# A minibinder at the strand edge of CsgC

A tryptophan sits in a loop at one end of a binding site on CsgC, a curli assembly protein from Salmonella arizonae. Beyond it runs a strand whose backbone can pair with a partner, here a 68-residue minibinder. All structures and effects on binding described below are computed predictions, not measurements.

Target sequence: ALSNQITFITTQQGDIYTVIPQVILSEPCVCQVQILSVRNGTWGQSHTQQKQTLSLPANQPIELSRLSVNISSEDSVKIILTVSNGQSLHLSQQWPSSAR

Starting binder: NNLPDFPEQELSHSNGDKFSLVLRWKDGKLRAYDAEGKLIFEVPVESSEEVQEIFEAVDRRLIELFKQ

Modelled complex:
């Protein structure tokens, strides 16, 4: 069985990034999945949020909605994926991921 | 191989404490709210892809406006 994990498949063309989140769970889950995208710049802040309850199978990667973001040198963008069953299962991962 | 479509989506845009706009898409309707939660307008939008295009256009336009 695989451990619970979230990964992001990223491609870039110029300032445009395409990010495909993947979720792998060790057990099946009817989970709330939330994708939060936050953009900050001198102009202020914007964020988008997408939410859905999904029936996720165990032990296989599940790709979620493709995200396209334009990131200029003046902005910073962070994407946060959360997977939760409202009880003991709560996974969260950000993009870009920390290099540690 | 089909990515799940998200049936509820939201965009929130703000400039400090003085401006806030929230767009919320649910049940085929796109609704706009001000900083106090008051509904400004509502329009039909039937697809997730169209909603995402609208969010990107609104976000880009507001970013341009607030840079001035």
């Amino acid at each position: 069985a695989l451990s619970n994990q979230i990964t992001f498949i990223t491609t870039q063309q110029g300032d445009i990034y395409t990010v495909i989140p993947q979720v792998i769970l060790s057990e099946p889950c009817v989970c709330q999945v939330q994708i939060l995208s936050v953009r900050n710049g001198t102009w202020g802040q914007s964020h988008t949020q997408q939410k859905q309850t999904l029936s996720l199978p165990a032990n296989q990667p599940i790709e979620l909605s493709r995200l396209s973001v334009n990131i200029s040198s003046e902005d910073s963008v962070k994407i946060i994926l959360t997977v939760s069953n409202g009880q003991s299962l709560h996974l969260s991962q950000q993009w870009p991921s920390s290099a540690r | 191989n089909n990515l799940p479509d998200f049936p509820e989506q939201e965009l929130s845009h703000s400039n400090g404490d003085k401006f806030s706009l929230v767009l919320r898409w649910k049940d085929g309707k796109l609704r706009a709210y001000d900083a106090e939660g008051k509904l400004i307008f509502e329009v039909p939008v039937e697809s997730s892809e169209e909603v995402q295009e609208i969010f990107e256009a609104v976000d880009r336009r507001l970013i341009e406006l607030f840079k001035q």

Binder Glu10, Ser12 and Ser14 pair through their backbones with target Gln49, His47 and Gln45. The binder's N-terminal loop lies around target Gln52, while its helix brings Asp59 to target Arg39 and Ser46, and Ile63, Phe66 and Lys67 to target Trp43. All mutations are in the binder. Each mutant is built on and compared with the reference, the best design up to that point.

## The paired strand

Pro7Leu + Ser12Thr + His13Phe + Asn15Tyr versus the starting reference: predicted to bind much more strongly. Pro7 rests against target Gln52, whereas Leu7, with the amide hydrogen that proline lacks, forms a backbone hydrogen bond with target Lys51. Thr12 keeps the pairing with target His47 and adds packing against it. Phe13 trades target Trp43 and Ser46 for Gly44, and Tyr15 covers target Trp43 and Gly44, which asparagine only grazes. Longer pairing and better loop coverage may both contribute. All four mutations are carried forward.

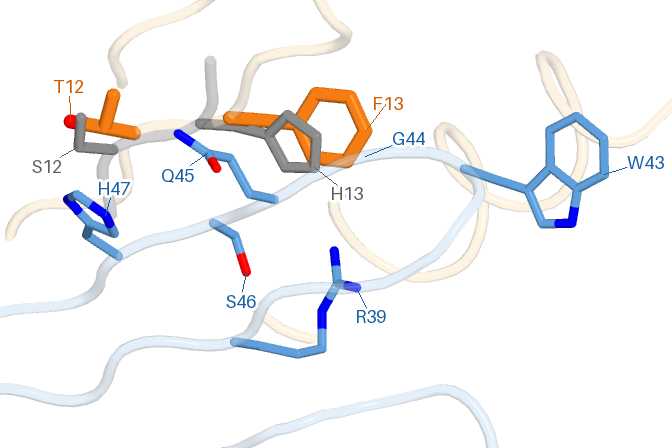
His13Phe and Ser12Thr beside target Arg39 and Trp43 to His47, with old side chains gray, new ones orange and target residues blue. Dashes in these pictures mark polar contacts in a single prediction; the text counts only contacts that most of the models share.

For Phe6His + Ser14Leu + Tyr15Trp + Phe66Tyr, predicted binding to the target is far lower. In the reference, Phe6 lies against target Gln50 to Gln52 and Ser65, Ser14 supplements its pairing with a further hydrogen bond to target Gln45, and Tyr15 covers the target's Trp43, which Phe66 only brushes. Leucine lacks serine's hydroxyl, but the mutant cannot be placed reliably, so the cause remains open.

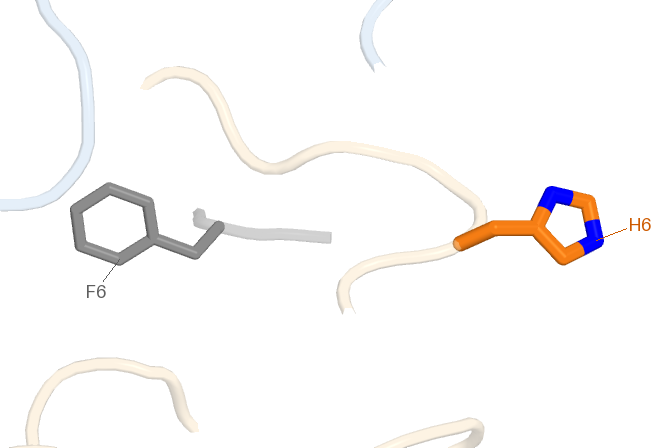
Phe6His, with the old binder laid onto the new pose and no target residue near enough to draw.

Modelled binding strength for the Gln9Asp + Glu10Thr + Phe13Leu + Ser14Glu mutant seems far lower than for the reference. Positions 9 and 10 keep their partners, but Leu13 moves from target Gly44 to Ser46, and Glu14 retains only backbone pairing with target Gln45. The hydrogen bonds from Leu7 to target Lys51 and from Asp59 to target Ser46 also disappear, suggesting a poorer fit along the site.

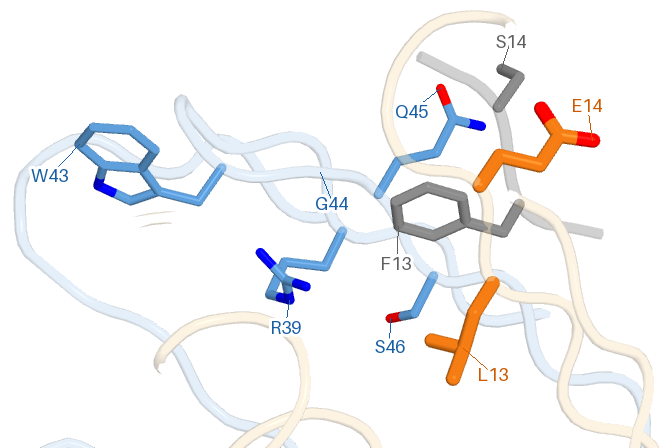
Phe13Leu and Ser14Glu beside target Arg39 and Trp43 to Ser46.

Leu11Met + Thr12Ser + Phe13His + Tyr15Gly versus the reference: much weaker predicted binding. The binder slides, taking position 11 from target Thr48 to Trp43 and Ser46, and position 12 from target His47 to Gln45. His13 leaves target Gly44 for Trp43, which Gly15 scarcely reaches. Binder Asp5 replaces Leu7 and Glu8 opposite target Lys51. The replaced side chains probably help set the register, the choice of which residues face each other.

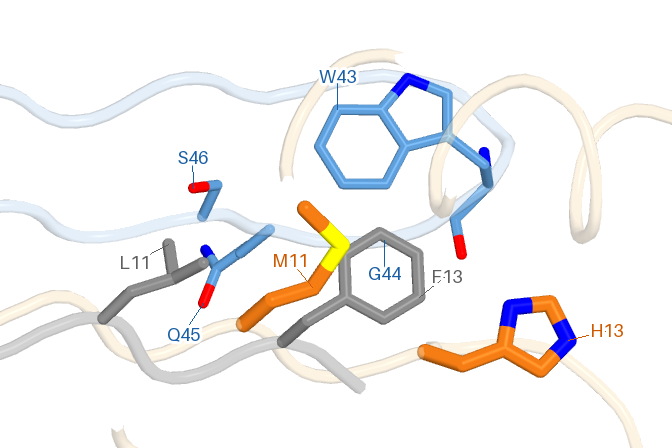
Phe13His and Leu11Met beside target Trp43 to Ser46, with the old binder laid onto the new pose.

## The helix alongside the strand

For Phe55Ile + Asp59Gly, computed binding is far lower. Phe55 only skims target Thr48 in the reference, whereas Asp59 forms a salt bridge with target Arg39 and a hydrogen bond to Ser46. The mutant has no dependable placement. Glycine removes the carboxylate and tends to destabilize helices, a plausible explanation, although Ile55 may contribute.

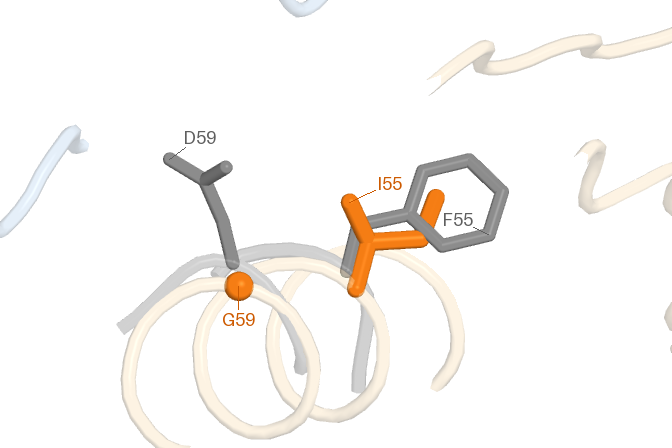
Asp59Gly and Phe55Ile, with the old binder laid onto the new pose and no target residue within drawing range.

Predicted binding strength for the Glu8Gln + Tyr15Gln + Asp59Gln + Lys67Phe mutant seems far below that of the reference. The register slips, and position 8 pairs with target Gln49 instead of Lys51. Gln15 exchanges tyrosine's packing for a hydrogen bond to the backbone of target Thr42. Phe67 still meets target Trp43, and neutral Gln59 keeps target Ser46 but loses the salt bridge. Lost charge and lost packing could each favor the shift.

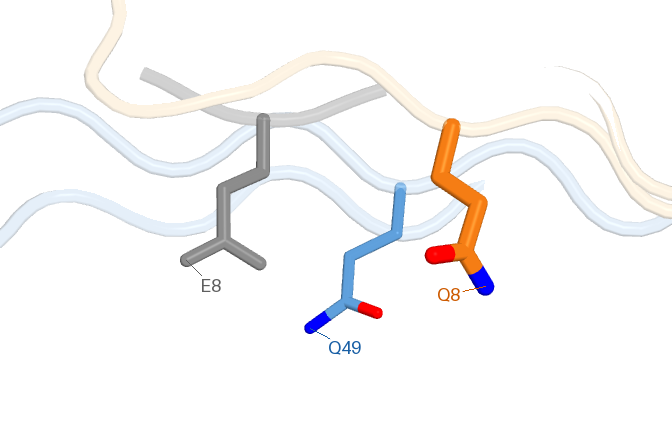
Glu8Gln beside target Gln49, with the old binder laid onto the new pose.

Pro4Ser + Phe13Gln + Gln52Ser + Lys67Ile versus the reference: expected to bind much more weakly. Beforehand, Pro4, Phe13 and Lys67 rest on target Leu54, Gly44 and Trp43 respectively, while binder Gln52 hardly reaches target Gln50. The mutant's position is too uncertain to show which change matters.

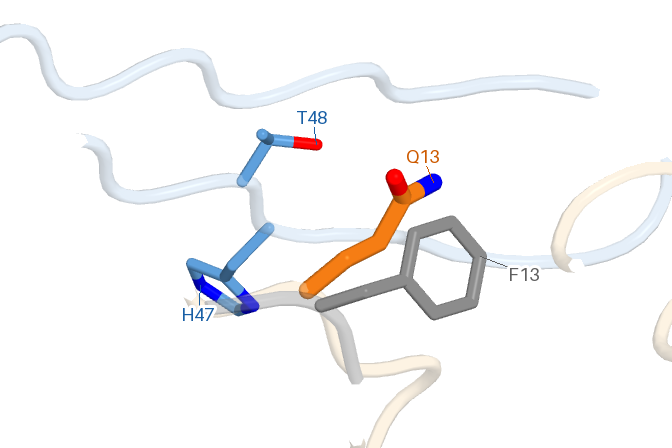
Phe13Gln near target His47 and Thr48, with the old binder laid onto the new pose.

## Around target Thr48 and Ser68

For Phe6Thr + Leu11His, modelled binding to the target is higher. Leu11 simply packs against target Thr48, while His11 hydrogen-bonds to that residue and to the backbone of target His47. Thr6 gives up most of phenylalanine's contact, and Leu7 loses its pairing with target Lys51. A polar partner for the target's threonine may outweigh these losses, though neither mutation is tested alone. Both enter the reference.

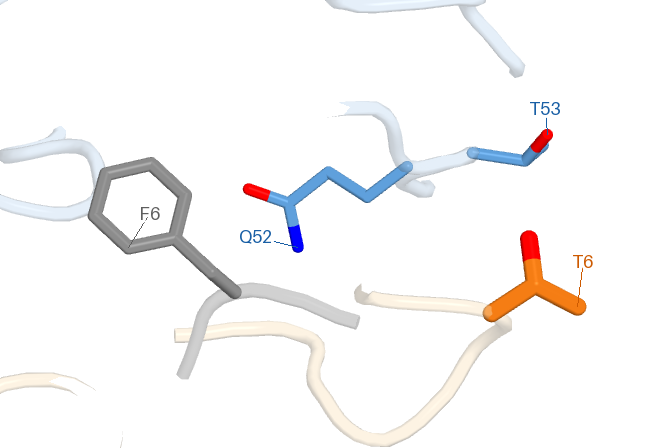
Phe6Thr beside target Gln52 and Thr53, with the old binder laid onto the new pose.

Computed binding strength for the Asp5Glu + Tyr15His + Gln52Trp + Arg60Tyr mutant seems lower than for the reference. Position 5 has no lasting contact either way, and His15 stays on target Trp43, adding a hydrogen bond to its backbone. Binder Gln52 by now touches target Leu67 and bonds to the Ser68 backbone; tryptophan does both and also reaches target Ile35, Ser37 and Thr48. Tyr60 replaces a barely engaged arginine and bonds to target Arg39, Asn70 and Asp75. These richer contacts do not explain the decline.

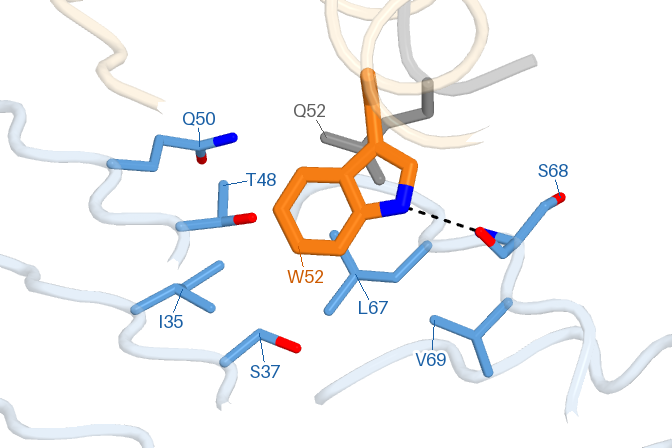
Gln52Trp among target Ile35, Ser37, Thr48, Gln50 and Leu67 to Val69.

## Facing target Trp43 and His47

Tyr15Met versus the reference: about equivalent in predicted binding. Methionine lies against target Trp43 as tyrosine does, suggesting that this contact needs no aromatic ring. The reference keeps Tyr15.

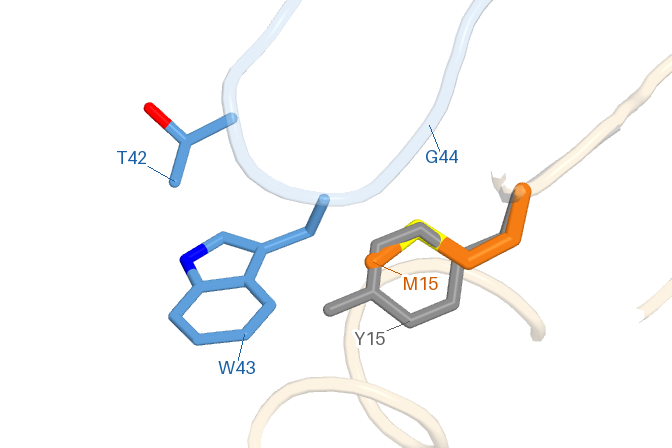
Tyr15Met beside target Thr42, Trp43 and Gly44.

For Thr12Glu, expected binding to the target is slightly higher. Both residues pair through the backbone with target His47, so the contacts offer no clear reason. A carboxylate may suit the neighboring imidazole, but no such bond is seen. Glu12 is carried forward.

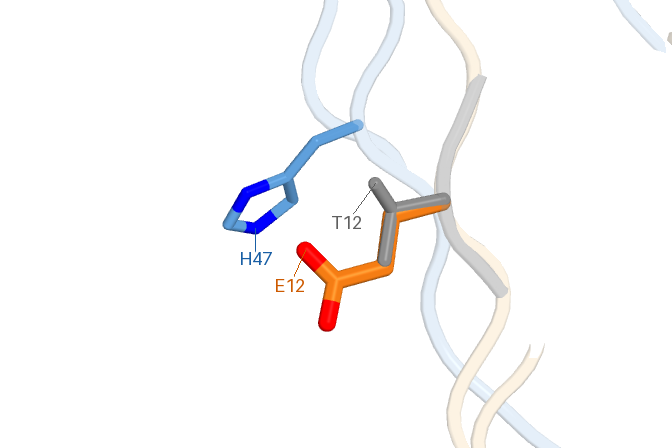
Thr12Glu opposite target His47.

## The polar face of the helix

Predicted binding strength for the Gln52Arg mutant seems lower than for the reference. Arginine abandons glutamine's contacts with target Leu67 and Ser68 and bonds to the backbone of target Arg66. Binder Glu49 also stops packing against that residue, and binder Glu56 loses its hydrogen bond to target Asn70. Glutamine's moderate length and neutral amide may seat the helix better.

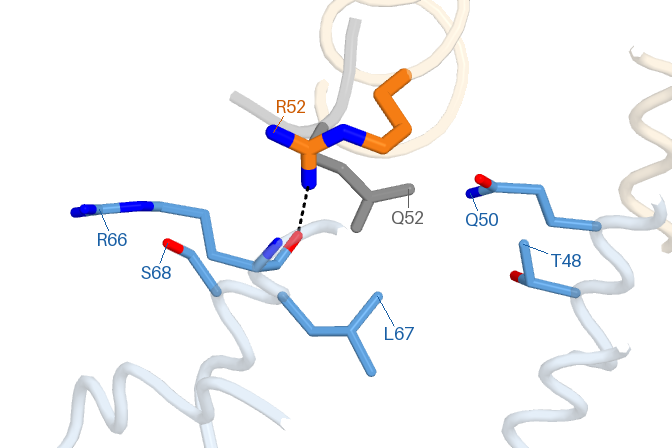
Gln52Arg near target Thr48, Gln50 and Arg66 to Ser68.

Glu12Ser + Asp59Ser versus the reference: weaker computed binding. Ser12 preserves the pairing with target His47, but Ser59 loses the salt bridge to target Arg39 and only grazes Ser46. This agrees with the glycine and glutamine mutants in pointing to the charge at position 59, although Glu12Ser may share the cost.

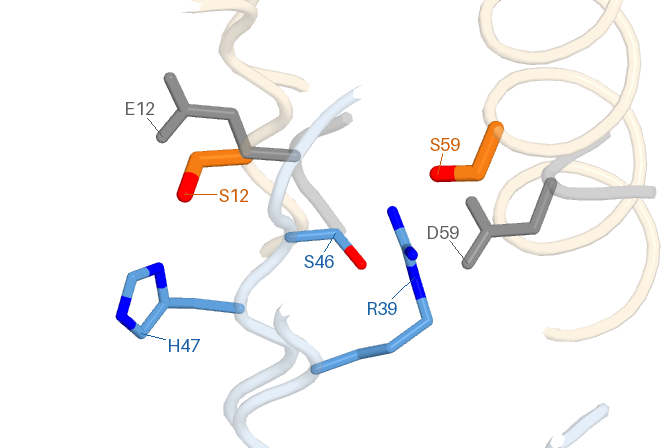
Glu12Ser and Asp59Ser with target Arg39, Ser46 and His47.

## Around target Gly44

For Phe13Tyr + Lys67Arg, predicted binding is far lower. Tyr13 leaves target Gly44 to lie against Trp43 and bond to its backbone, while Arg67 leaves target Trp43 for a salt bridge with target Asp75. Binder Glu49 and Gln52 also lose packing. The new polar bonds apparently fail to repay the rearrangement.

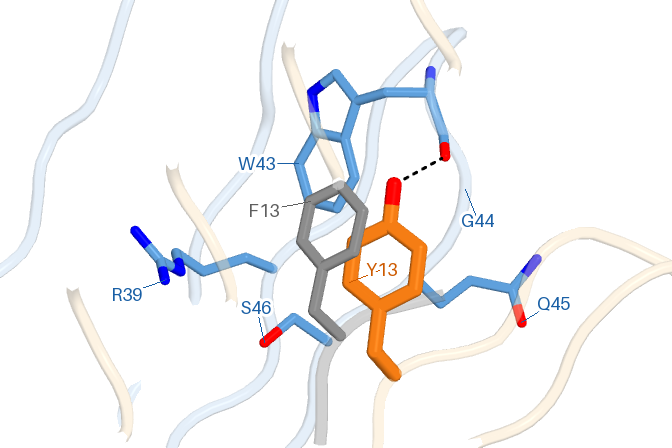
Phe13Tyr beside target Arg39 and Trp43 to Ser46.

Modelled binding strength for the Glu12Ser + Phe13His mutant seems lower than for the reference. Ser12 again keeps its backbone pairing, but His13 only skims the target's loop, where Phe13 rests on Gly44. Glycine leaves the backbone exposed, and a flat nonpolar ring may cover it better, though the two mutations' effects cannot be separated.

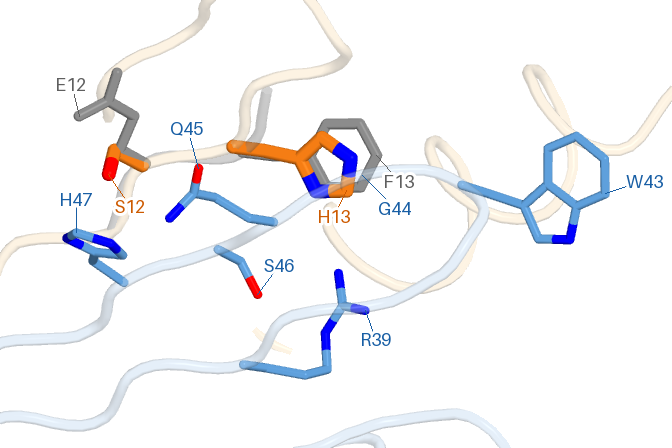
Phe13His and Glu12Ser beside target Arg39 and Trp43 to His47.

## The whole interface

The best design carries Phe6Thr + Pro7Leu + Leu11His + Ser12Glu + His13Phe + Asn15Tyr. It is predicted to bind far more strongly than the starting binder, with a confidently modelled interface.

Final binder: NNLPDTLEQEHEFSYGDKFSLVLRWKDGKLRAYDAEGKLIFEVPVESSEEVQEIFEAVDRRLIELFKQ

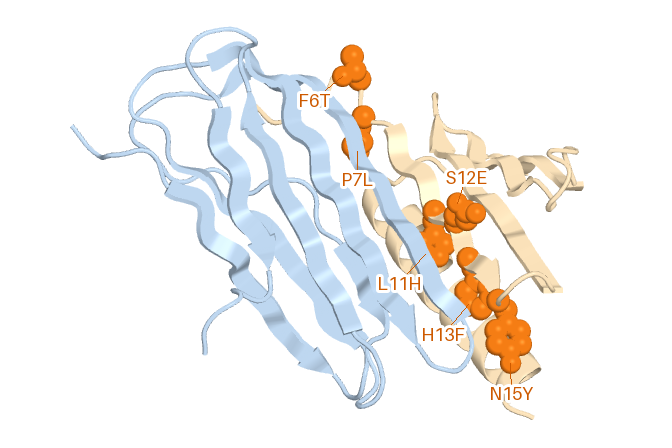
The final complex, with the target pale blue, the binder pale orange and side chains that differ from the start as orange spheres.

The predictions favor a binder strand whose positions 8, 10, 12 and 14 pair with target Lys51, Gln49, His47 and Gln45. Along it, they favor a hydrogen-bonding histidine at 11 for target Thr48 and phenylalanine at 13 over target Gly44, both inferred from combined mutations. Glutamate has a slight edge over threonine at 12, and either tyrosine or methionine at 15 can cover target Trp43.

On the helix, they favor glutamine at 52 against target Leu67 and Ser68, and aspartate at 59 for target Arg39 and Ser46, with binder Ile63 and Lys67 retained against target Trp43. They argue against arginine at 52 and against combinations that shift the register, remove the charge at 59 or replace Phe13. Extra contacts alone are no guarantee of stronger predicted binding.